# Antibody mutations against an Alba-like protein

The target is a DNA/RNA-binding protein with an Alba-like domain, from the TACK group.

Target sequence, possibly a single domain: MVLIMKSVPIVYVGKKGMSFYLNVCLKLLEKGSHEIILEALGSNICKAVDVYNYLKYLFGHDTLDIEKVEIDMVEGETVRGLPKKVSRLRIHIIDRAKQAI

Starting Fv, with heavy (HC) and light (LC) chains each numbered sequentially: VH: EVQLVESGPALVKPTQTLTLTCSFSGFSVNTDVVRLSWIRQPPGKALEWLALIVLYQDFTYITYSSSLKTRLTISKDTSKSQVVLTMTNMDPVDTATYYCARLEYEEPSNTSLFDLWGRGTLVTVSS VL: QPVLTQPPSASGTPGQRVTISCSGSSSNAIGNSASWYQQVPGTAPKLLIYGKNYRASGVPDRFSGSKSATSASLAISGLQSEDEADYYCAARDRISSIHSVFGGGTKLTVL

Folding the sequences together gives this model.
């Protein structure tokens, strides 16, 4: 009865180059993932949007859609450890061609 | 003019490593998404897809057919507009014509298509 | 790894209509997006049909494609002797969405 802990993969878009996150997403898609969440904070939000757009542009994933976008504010810290409120974006990506069951 | 040209040896001995080069022209990784596949065809047999490389500016993604991935490596020299396929441990069953082909996507229909092919290069693996 | 199944051969006489089928096994390897290639012996394949029944540049309108839920077909009307060739379908592998899969090919003979 079953898969107790099946979860949608979350890609945390951070300070690395966009190619790193693109490759992570592409490997997930290649292995059959039909749903991916991109999560980004603050200045990395634009990069997360670019990752989604490049997935569609580079690989013709016109069956990739945004199921939903979540926008909120969360508590984080600066590099120096000071508390700070930052914007958060979550992009829930689905591949409609792979949604079966 | 848009072209793909394969080059490499016509004869390889068993166990040797095959190296094939695909030179592309008429389009550029700086302005276009370049998607190239290697596809082979043994004499009198069907086409077999081997690998894909996707290039755009600094971005590179490479993937291989599951059955051959341990023997295949793609490298690139974007300054020369070249992609290189390496296939290790060649065997007489690997005798085939090897093609380089450009992969495009038809966005509204989600169709993948190979719209440009090189002429192919026959590689014979024989003692 | 999905398999695309084509009949190994087909034949017709000049002027006839011939169809060549392409079907995925139990998967949606084809979906709505098979593409078709002609290969004259001794030459590289060339693109014929893609997408919703688009013809590649220079392909006569007697070549057409069609599809059903689990298969695709290439049709050649007004068959001519130069249509004697091998015909392949290709599609995306449904699992990876990135890998390509070719059918086994169909040898068309014009009698």
């Amino acid at each position: 009865m079953v898969l107790i802990m099946k979860s949608v993969p979350i890609v945390y878009v951070g300070k690395k180059g966009m190619s790193f996150y693109l490759n992570v997403c592409l490997k997930l898609l290649e292995k059959g993932s039909h749903e991916i969440i991109l999560e980004a904070l603050g200045s990395n939000i634009c990069k997360a949007v670019d990752v989604y757009n490049y997935l569609k542009y580079l690989f013709g994933h016109d069956t990739l859609d945004i199921e939903k976008v979540e926008i909120d504010m969360v508590e984080g810290e600066t590099v120096r450890g000071l508390p700070k409120k930052v914007s958060r974006l979550r992009i829930h990506i689905i591949d409609r061609a792979k949604q079966a069951i | 003019e848009v072209q793909l040209v394969e080059s490499g040896p016509a004869l390889v001995k068993p166990t040797q490593t095959l190296t094939l080069t695909c030179s592309f022209s008429g389009f550029s990784v700086n302005t276009d998404v370049v998607r190239l596949s290697w596809i082979r065809q043994p004499p009198g047999k069907a086409l077999e897809w081997l690998a894909l490389i996707v290039l755009y500016q600094d971005f590179t993604y490479i993937t291989y057919s599951s059955s051959l991935k341990t023997r295949l490596t793609i490298s690139k020299d974007t300054s020369k507009s070249q992609v290189v396929l390496t296939m290790t441990n060649m065997d007489p069953v690997d005798t085939a014509t090897y093609y380089c082909a450009r992969l495009e996507y038809e966005e509204p229909s989600n169709t993948s298509l190979f719209d440009l092919w090189g002429r192919g290069t026959l590689v014979t693996v024989s003692s | 790894q999905p398999v695309l199944t084509q009949p190994p051969s087909a034949s017709g006489t000049p002027g006839q209509r011939v169809t060549i089928s392409c079907s995925g096994s139990s998967s949606n390897a084809i979906g709505n997006s098979a593409s078709w290639y002609q290969q004259v012996p001794g030459t590289a394949p060339k693109l014929l049909i893609y997408g919703k029944n688009y013809r590649a540049s220079g392909v006569p309108d007697r070549f057409s494609g069609s599809k059903s839920a689990t298969s695709a077909s290439l049709a050649i009307s007004g068959l001519q002797s130069e249509d004697e060739a091998d015909y392949y379908c290709a599609a995306r592998d449904r699992i990876s969405s990135i890998h390509s899969v070719f059918g086994g090919g169909t040898k068309l003979t014009v009698l």

All structures here are computed, so every effect on binding is a prediction rather than a measurement.

## Heavy-chain tyrosines and CDR-L3

Q: HC Y56 in CDR-H2 rests on target Y54 and L58, and HC Y105 in CDR-H3 on target F59 and G60. How does HC Y56R/Y105N compare with the starting design?

A: It ranks far lower, with no reliable pose. Losing aromatic cover over a hydrophobic patch is a plausible cause, though the mutations cannot be judged separately.

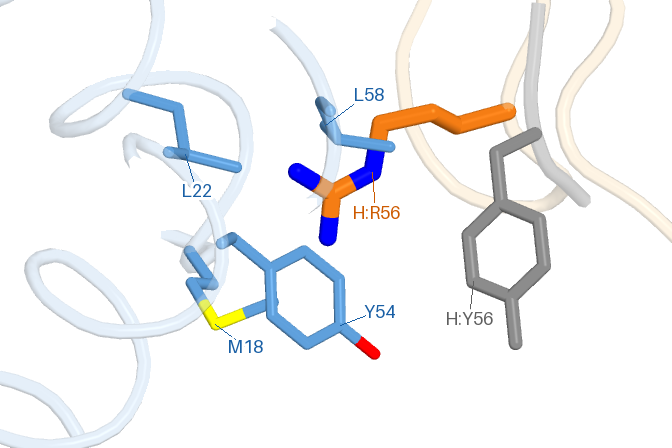
HC Y56R overlaid on the earlier pose near target Y54 and L58, with the old side chain gray, the new orange and target residues blue. Here and below, any dashes link polar atoms that lie close in one sampled model; some don't hold up in repeat predictions, and the text doesn't count them.

Q: LC R94 in CDR-L3 hydrogen-bonds to the backbone of target A97. What does LC R94S do?

A: It is predicted to weaken binding. Serine, probably too short, makes no lasting contact. LC S96 trades target E30 for L29 and H61, and HC R35 loses its bond to target Y57.

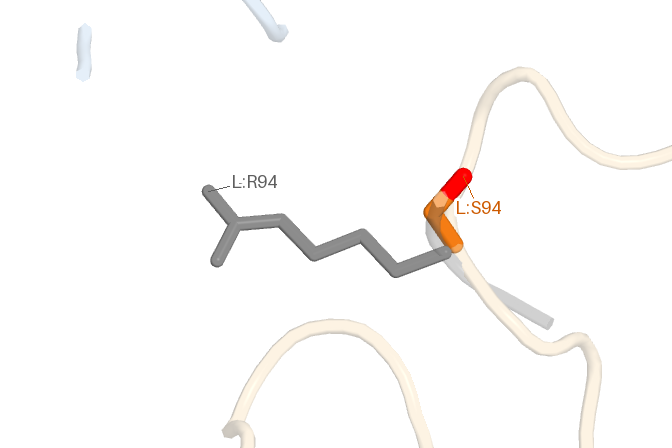
LC R94S, with the old binder overlaid on the new pose and no target residue close enough to draw.

Q: HC Y61 in CDR-H2 lies against target L26 and F59 and hydrogen-bonds to E30. How does HC Y61S fare?

A: This mutant ranks worse. Serine retains only the contact with target F59, and the pose shifts. Tyrosine seems to suit the site by pairing a broad ring with a far-reaching hydroxyl.

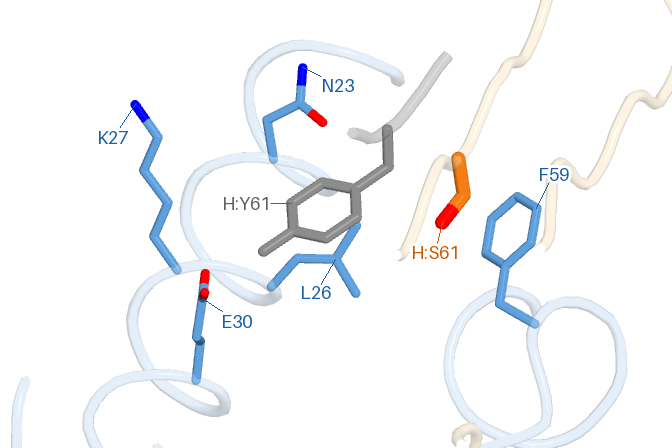
HC Y61S beside target L26, E30 and F59.

Q: HC V33 in CDR-H1 touches target Y57 and L58. What happens when it changes along with that tyrosine, in HC V33I/Y61V?

A: The result is a large predicted loss, without a dependable pose. Valine, like serine, lacks the ring and reach of HC Y61, but the bulkier isoleucine may also contribute.

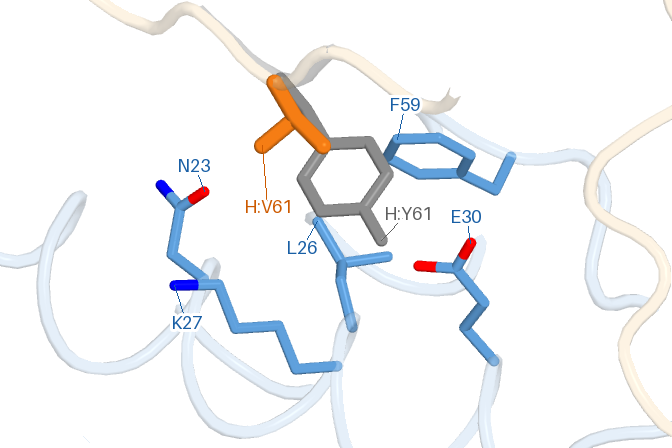
HC Y61V overlaid on the earlier pose near target L26, E30 and F59.

## Around target residues 57 to 60

Q: HC R35 hydrogen-bonds to the backbone of target Y57 and L58. What follows from HC R35L?

A: The mutant ranks far worse, and its placement is uncertain. Leucine's side chain cannot donate hydrogen bonds, which likely leaves backbone carbonyls near the end of the target helix unpartnered.

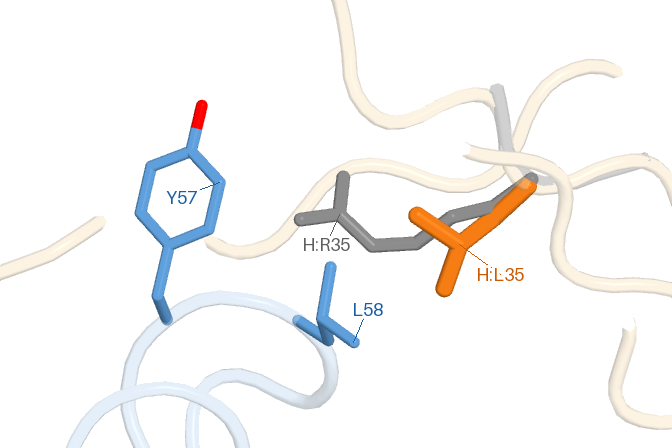
HC R35L overlaid on the earlier pose beside target Y57 and L58.

Q: LC I98 in CDR-L3 sits against target L26, E30 and F59. How does HC R35W/LC I98H rank, replacing both it and that arginine?

A: Far lower, with no convincing pose. Tryptophan may be too rigid to mimic arginine, and histidine too polar for the hydrophobic patch. Either could be responsible.

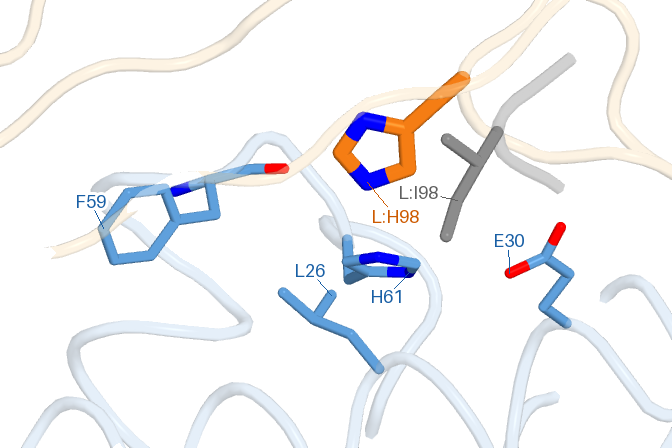
LC I98H among target L26, E30, F59 and H61.

Q: LC R92 in CDR-L3 hydrogen-bonds to the backbone of target F59 and G60. What is expected of LC R92S/I98Q, which also replaces the isoleucine?

A: It is expected to be a much weaker binder, and no pose is trustworthy. Shortening the donor and making a hydrophobic contact polar could both hurt.

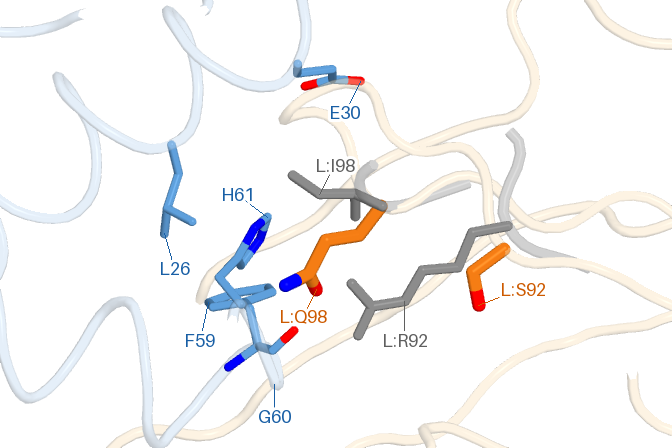
LC R92S/I98Q overlaid on the earlier pose near target L26, E30, F59 and G60.

Q: What about LC R92E alone, at that same backbone contact?

A: It ranks far below the incumbent, still the starting design, and lacks a reliable pose. Glutamate cannot donate to carbonyls, and its charge may disagree with nearby target D62.

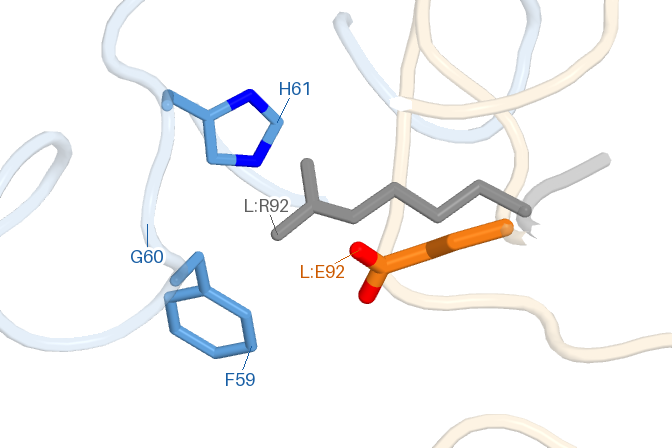
LC R92E overlaid on the earlier pose beside target F59, G60 and H61.

Q: HC Y105 covers target F59 and G60. What does HC Y105V do by itself?

A: It is predicted to weaken binding sharply, leaving the pose unresolved. Valine is hydrophobic but probably too small to replace a flat ring.

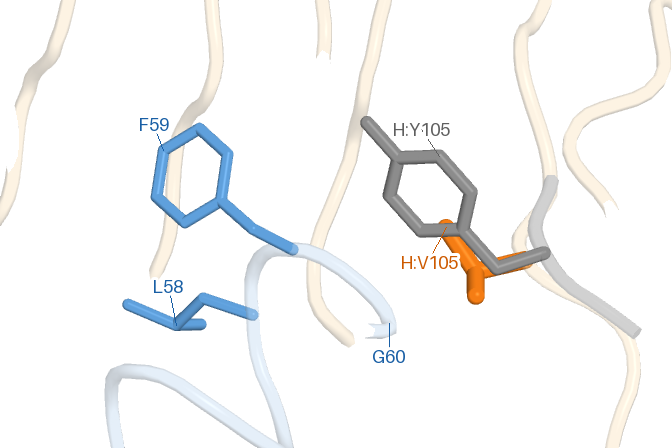
HC Y105V overlaid on the earlier pose near target L58, F59 and G60.

Q: HC R35K/Y105L alters the arginine bonded to target Y57 and L58 and the ring over F59 and G60. How does it compare?

A: A large predicted loss follows, with no credible pose. Keeping charge and hydrophobicity appears insufficient, perhaps because lysine lacks arginine's forked tip or leucine lacks tyrosine's flat face.

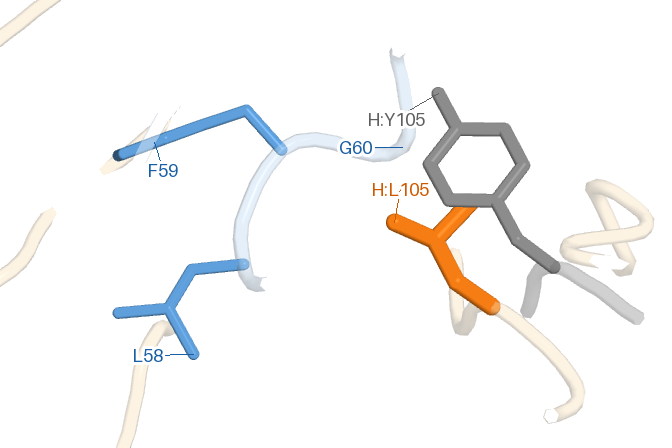
HC Y105L beside target L58, F59 and G60.

## CDR-L3 and its neighbors

Q: LC I95 bonds through its backbone to target K98, and LC R92 to the backbone of target F59 and G60. How does LC R92E/I95V fare?

A: It ranks much worse and has no dependable pose. LC R92E did this alone, so little can be learned about valine, which retains the same backbone groups.

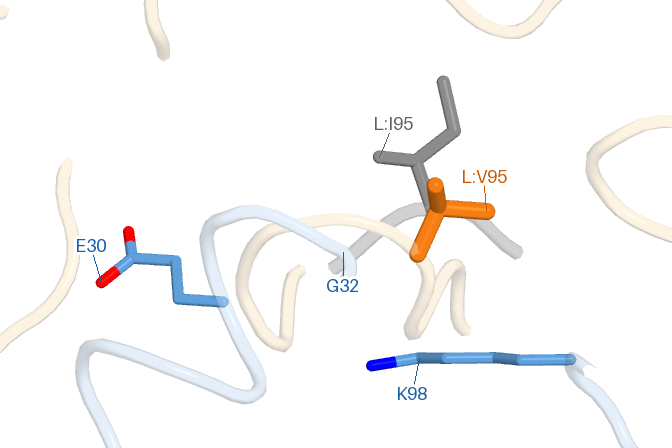
LC I95V overlaid on the earlier pose near target E30, G32 and K98.

Q: LC I98 contacts target L26, E30 and F59. What is the effect of LC I98L?

A: It ranks higher and becomes the incumbent. Leucine itself rests only on target F59, while HC Y56 gains target Y57, HC Y61 gains K27, and LC S96 loses E30. Moving the side-chain branch may let the neighboring loops settle better.

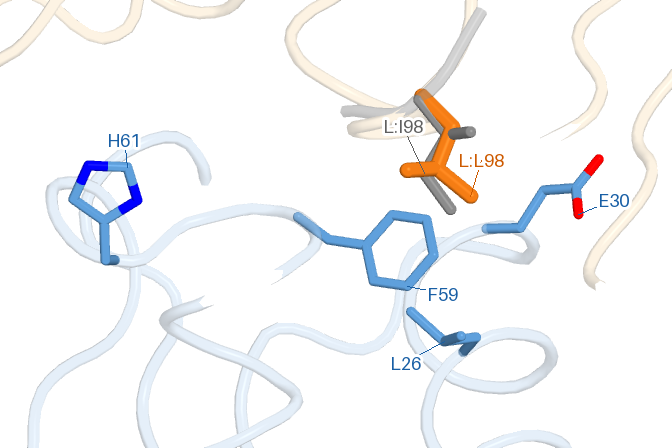
LC I98L among target L26, E30, F59 and H61.

Q: In the new incumbent, HC N110 in CDR-H3 touches target D62 and hydrogen-bonds to T63, while LC G31 in CDR-L1 has no regular contact. What does HC N110K/LC G31L do?

A: The mutant is expected to be a weaker binder. Lysine still touches target D62, without a salt bridge, and loses the T63 bond. Leucine finds no steady partner, and HC Y56 leaves target Y57. The lost contacts may matter, but neither mutation is isolated.

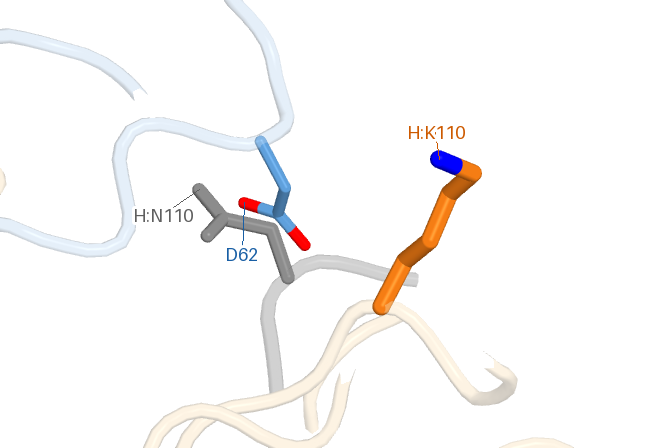
HC N110K beside target D62, with the old binder overlaid on the new pose.

Q: LC S97 hydrogen-bonds to target K98. How does LC S97P rank?

A: Lower than the incumbent. Proline only grazes target H61, and the added contacts of HC Y56 and Y61 disappear. It removes a hydroxyl and probably constrains the loop unfavorably.

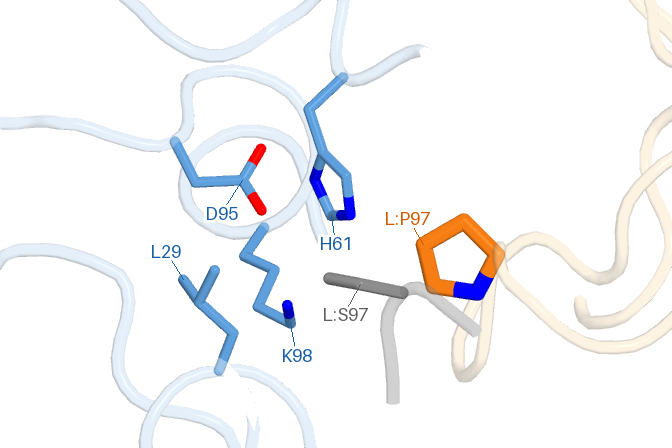
LC S97P near target H61, D95 and K98.

## CDR-H2 and CDR-H3

Q: HC V54 in CDR-H2 rests on target F59, and HC P108 in CDR-H3 just brushes target D62. What comes of HC V54L/P108E?

A: This is a predicted gain, and both mutations join the incumbent. Leucine stays on target F59, while glutamate has no stable contact. The pose shifts: HC V33 and R35 engage target F59, HC F59 trades target L58 for N23, and HC V33 and Y56 leave target Y57. Leucine may fill the space better, or removing proline may relax CDR-H3.

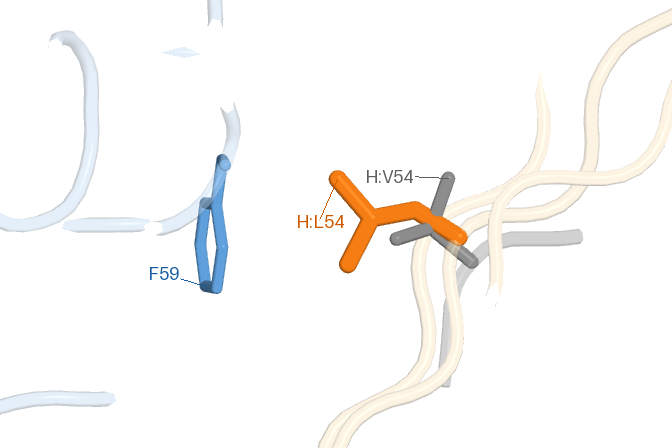
HC V54L against target F59.

Q: HC S112 in CDR-H3 now hydrogen-bonds to the backbone of target G60 and, through its own backbone, to D62. What does HC S112L do?

A: It ranks far worse. Leucine makes only glancing contact with target G60, HC N110 loses its bonds to target K56 and D62, and HC Y105 leaves target Y57. A small polar residue seems necessary this close to the loop.

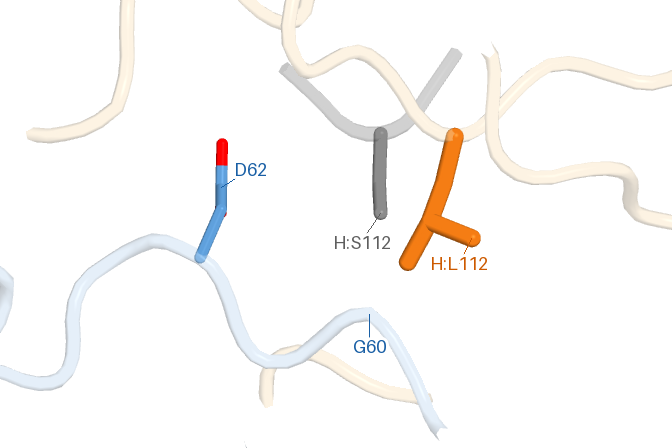
HC S112L beside target G60 and D62.

## What this target wants

The best design carries HC V54L/P108E and LC I98L. It ranks far higher than the start, with a confidently modeled interface.

Final sequence: VH: EVQLVESGPALVKPTQTLTLTCSFSGFSVNTDVVRLSWIRQPPGKALEWLALILLYQDFTYITYSSSLKTRLTISKDTSKSQVVLTMTNMDPVDTATYYCARLEYEEESNTSLFDLWGRGTLVTVSS VL: QPVLTQPPSASGTPGQRVTISCSGSSSNAIGNSASWYQQVPGTAPKLLIYGKNYRASGVPDRFSGSKSATSASLAISGLQSEDEADYYCAARDRISSLHSVFGGGTKLTVL

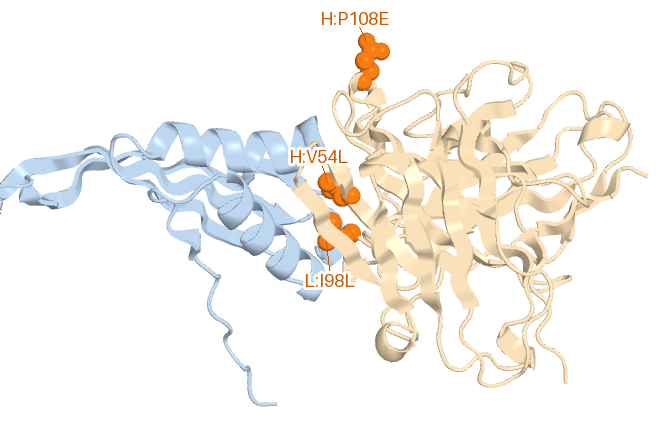
The final complex, with the target pale blue, the binder pale orange and side chains that differ from the start as orange spheres.

The predictions favor hydrophobic cover for target L26, L58 and F59, supplied by HC V33, L54, Y56 and F59 and by LC L98. They favor tyrosine at HC 61, spanning target L26, K27 and E30, and at HC 105, against target Y57, G60 and D62.

The target's helix end and adjoining loop suit polar partners: arginine at HC 35 for the backbone of F59 and G60, arginine at LC 92 beside D62 and T63, and small hydrogen-bonding residues at HC 110, HC 112 and LC 97. Arginine is also preferred to serine at LC 94.

The predictions argue against shrinking those tyrosines, replacing those arginines, or putting bulk at HC 112 or proline at LC 97. Both predicted gains include a subtle hydrophobic swap beside target F59, although only LC I98L is tested alone.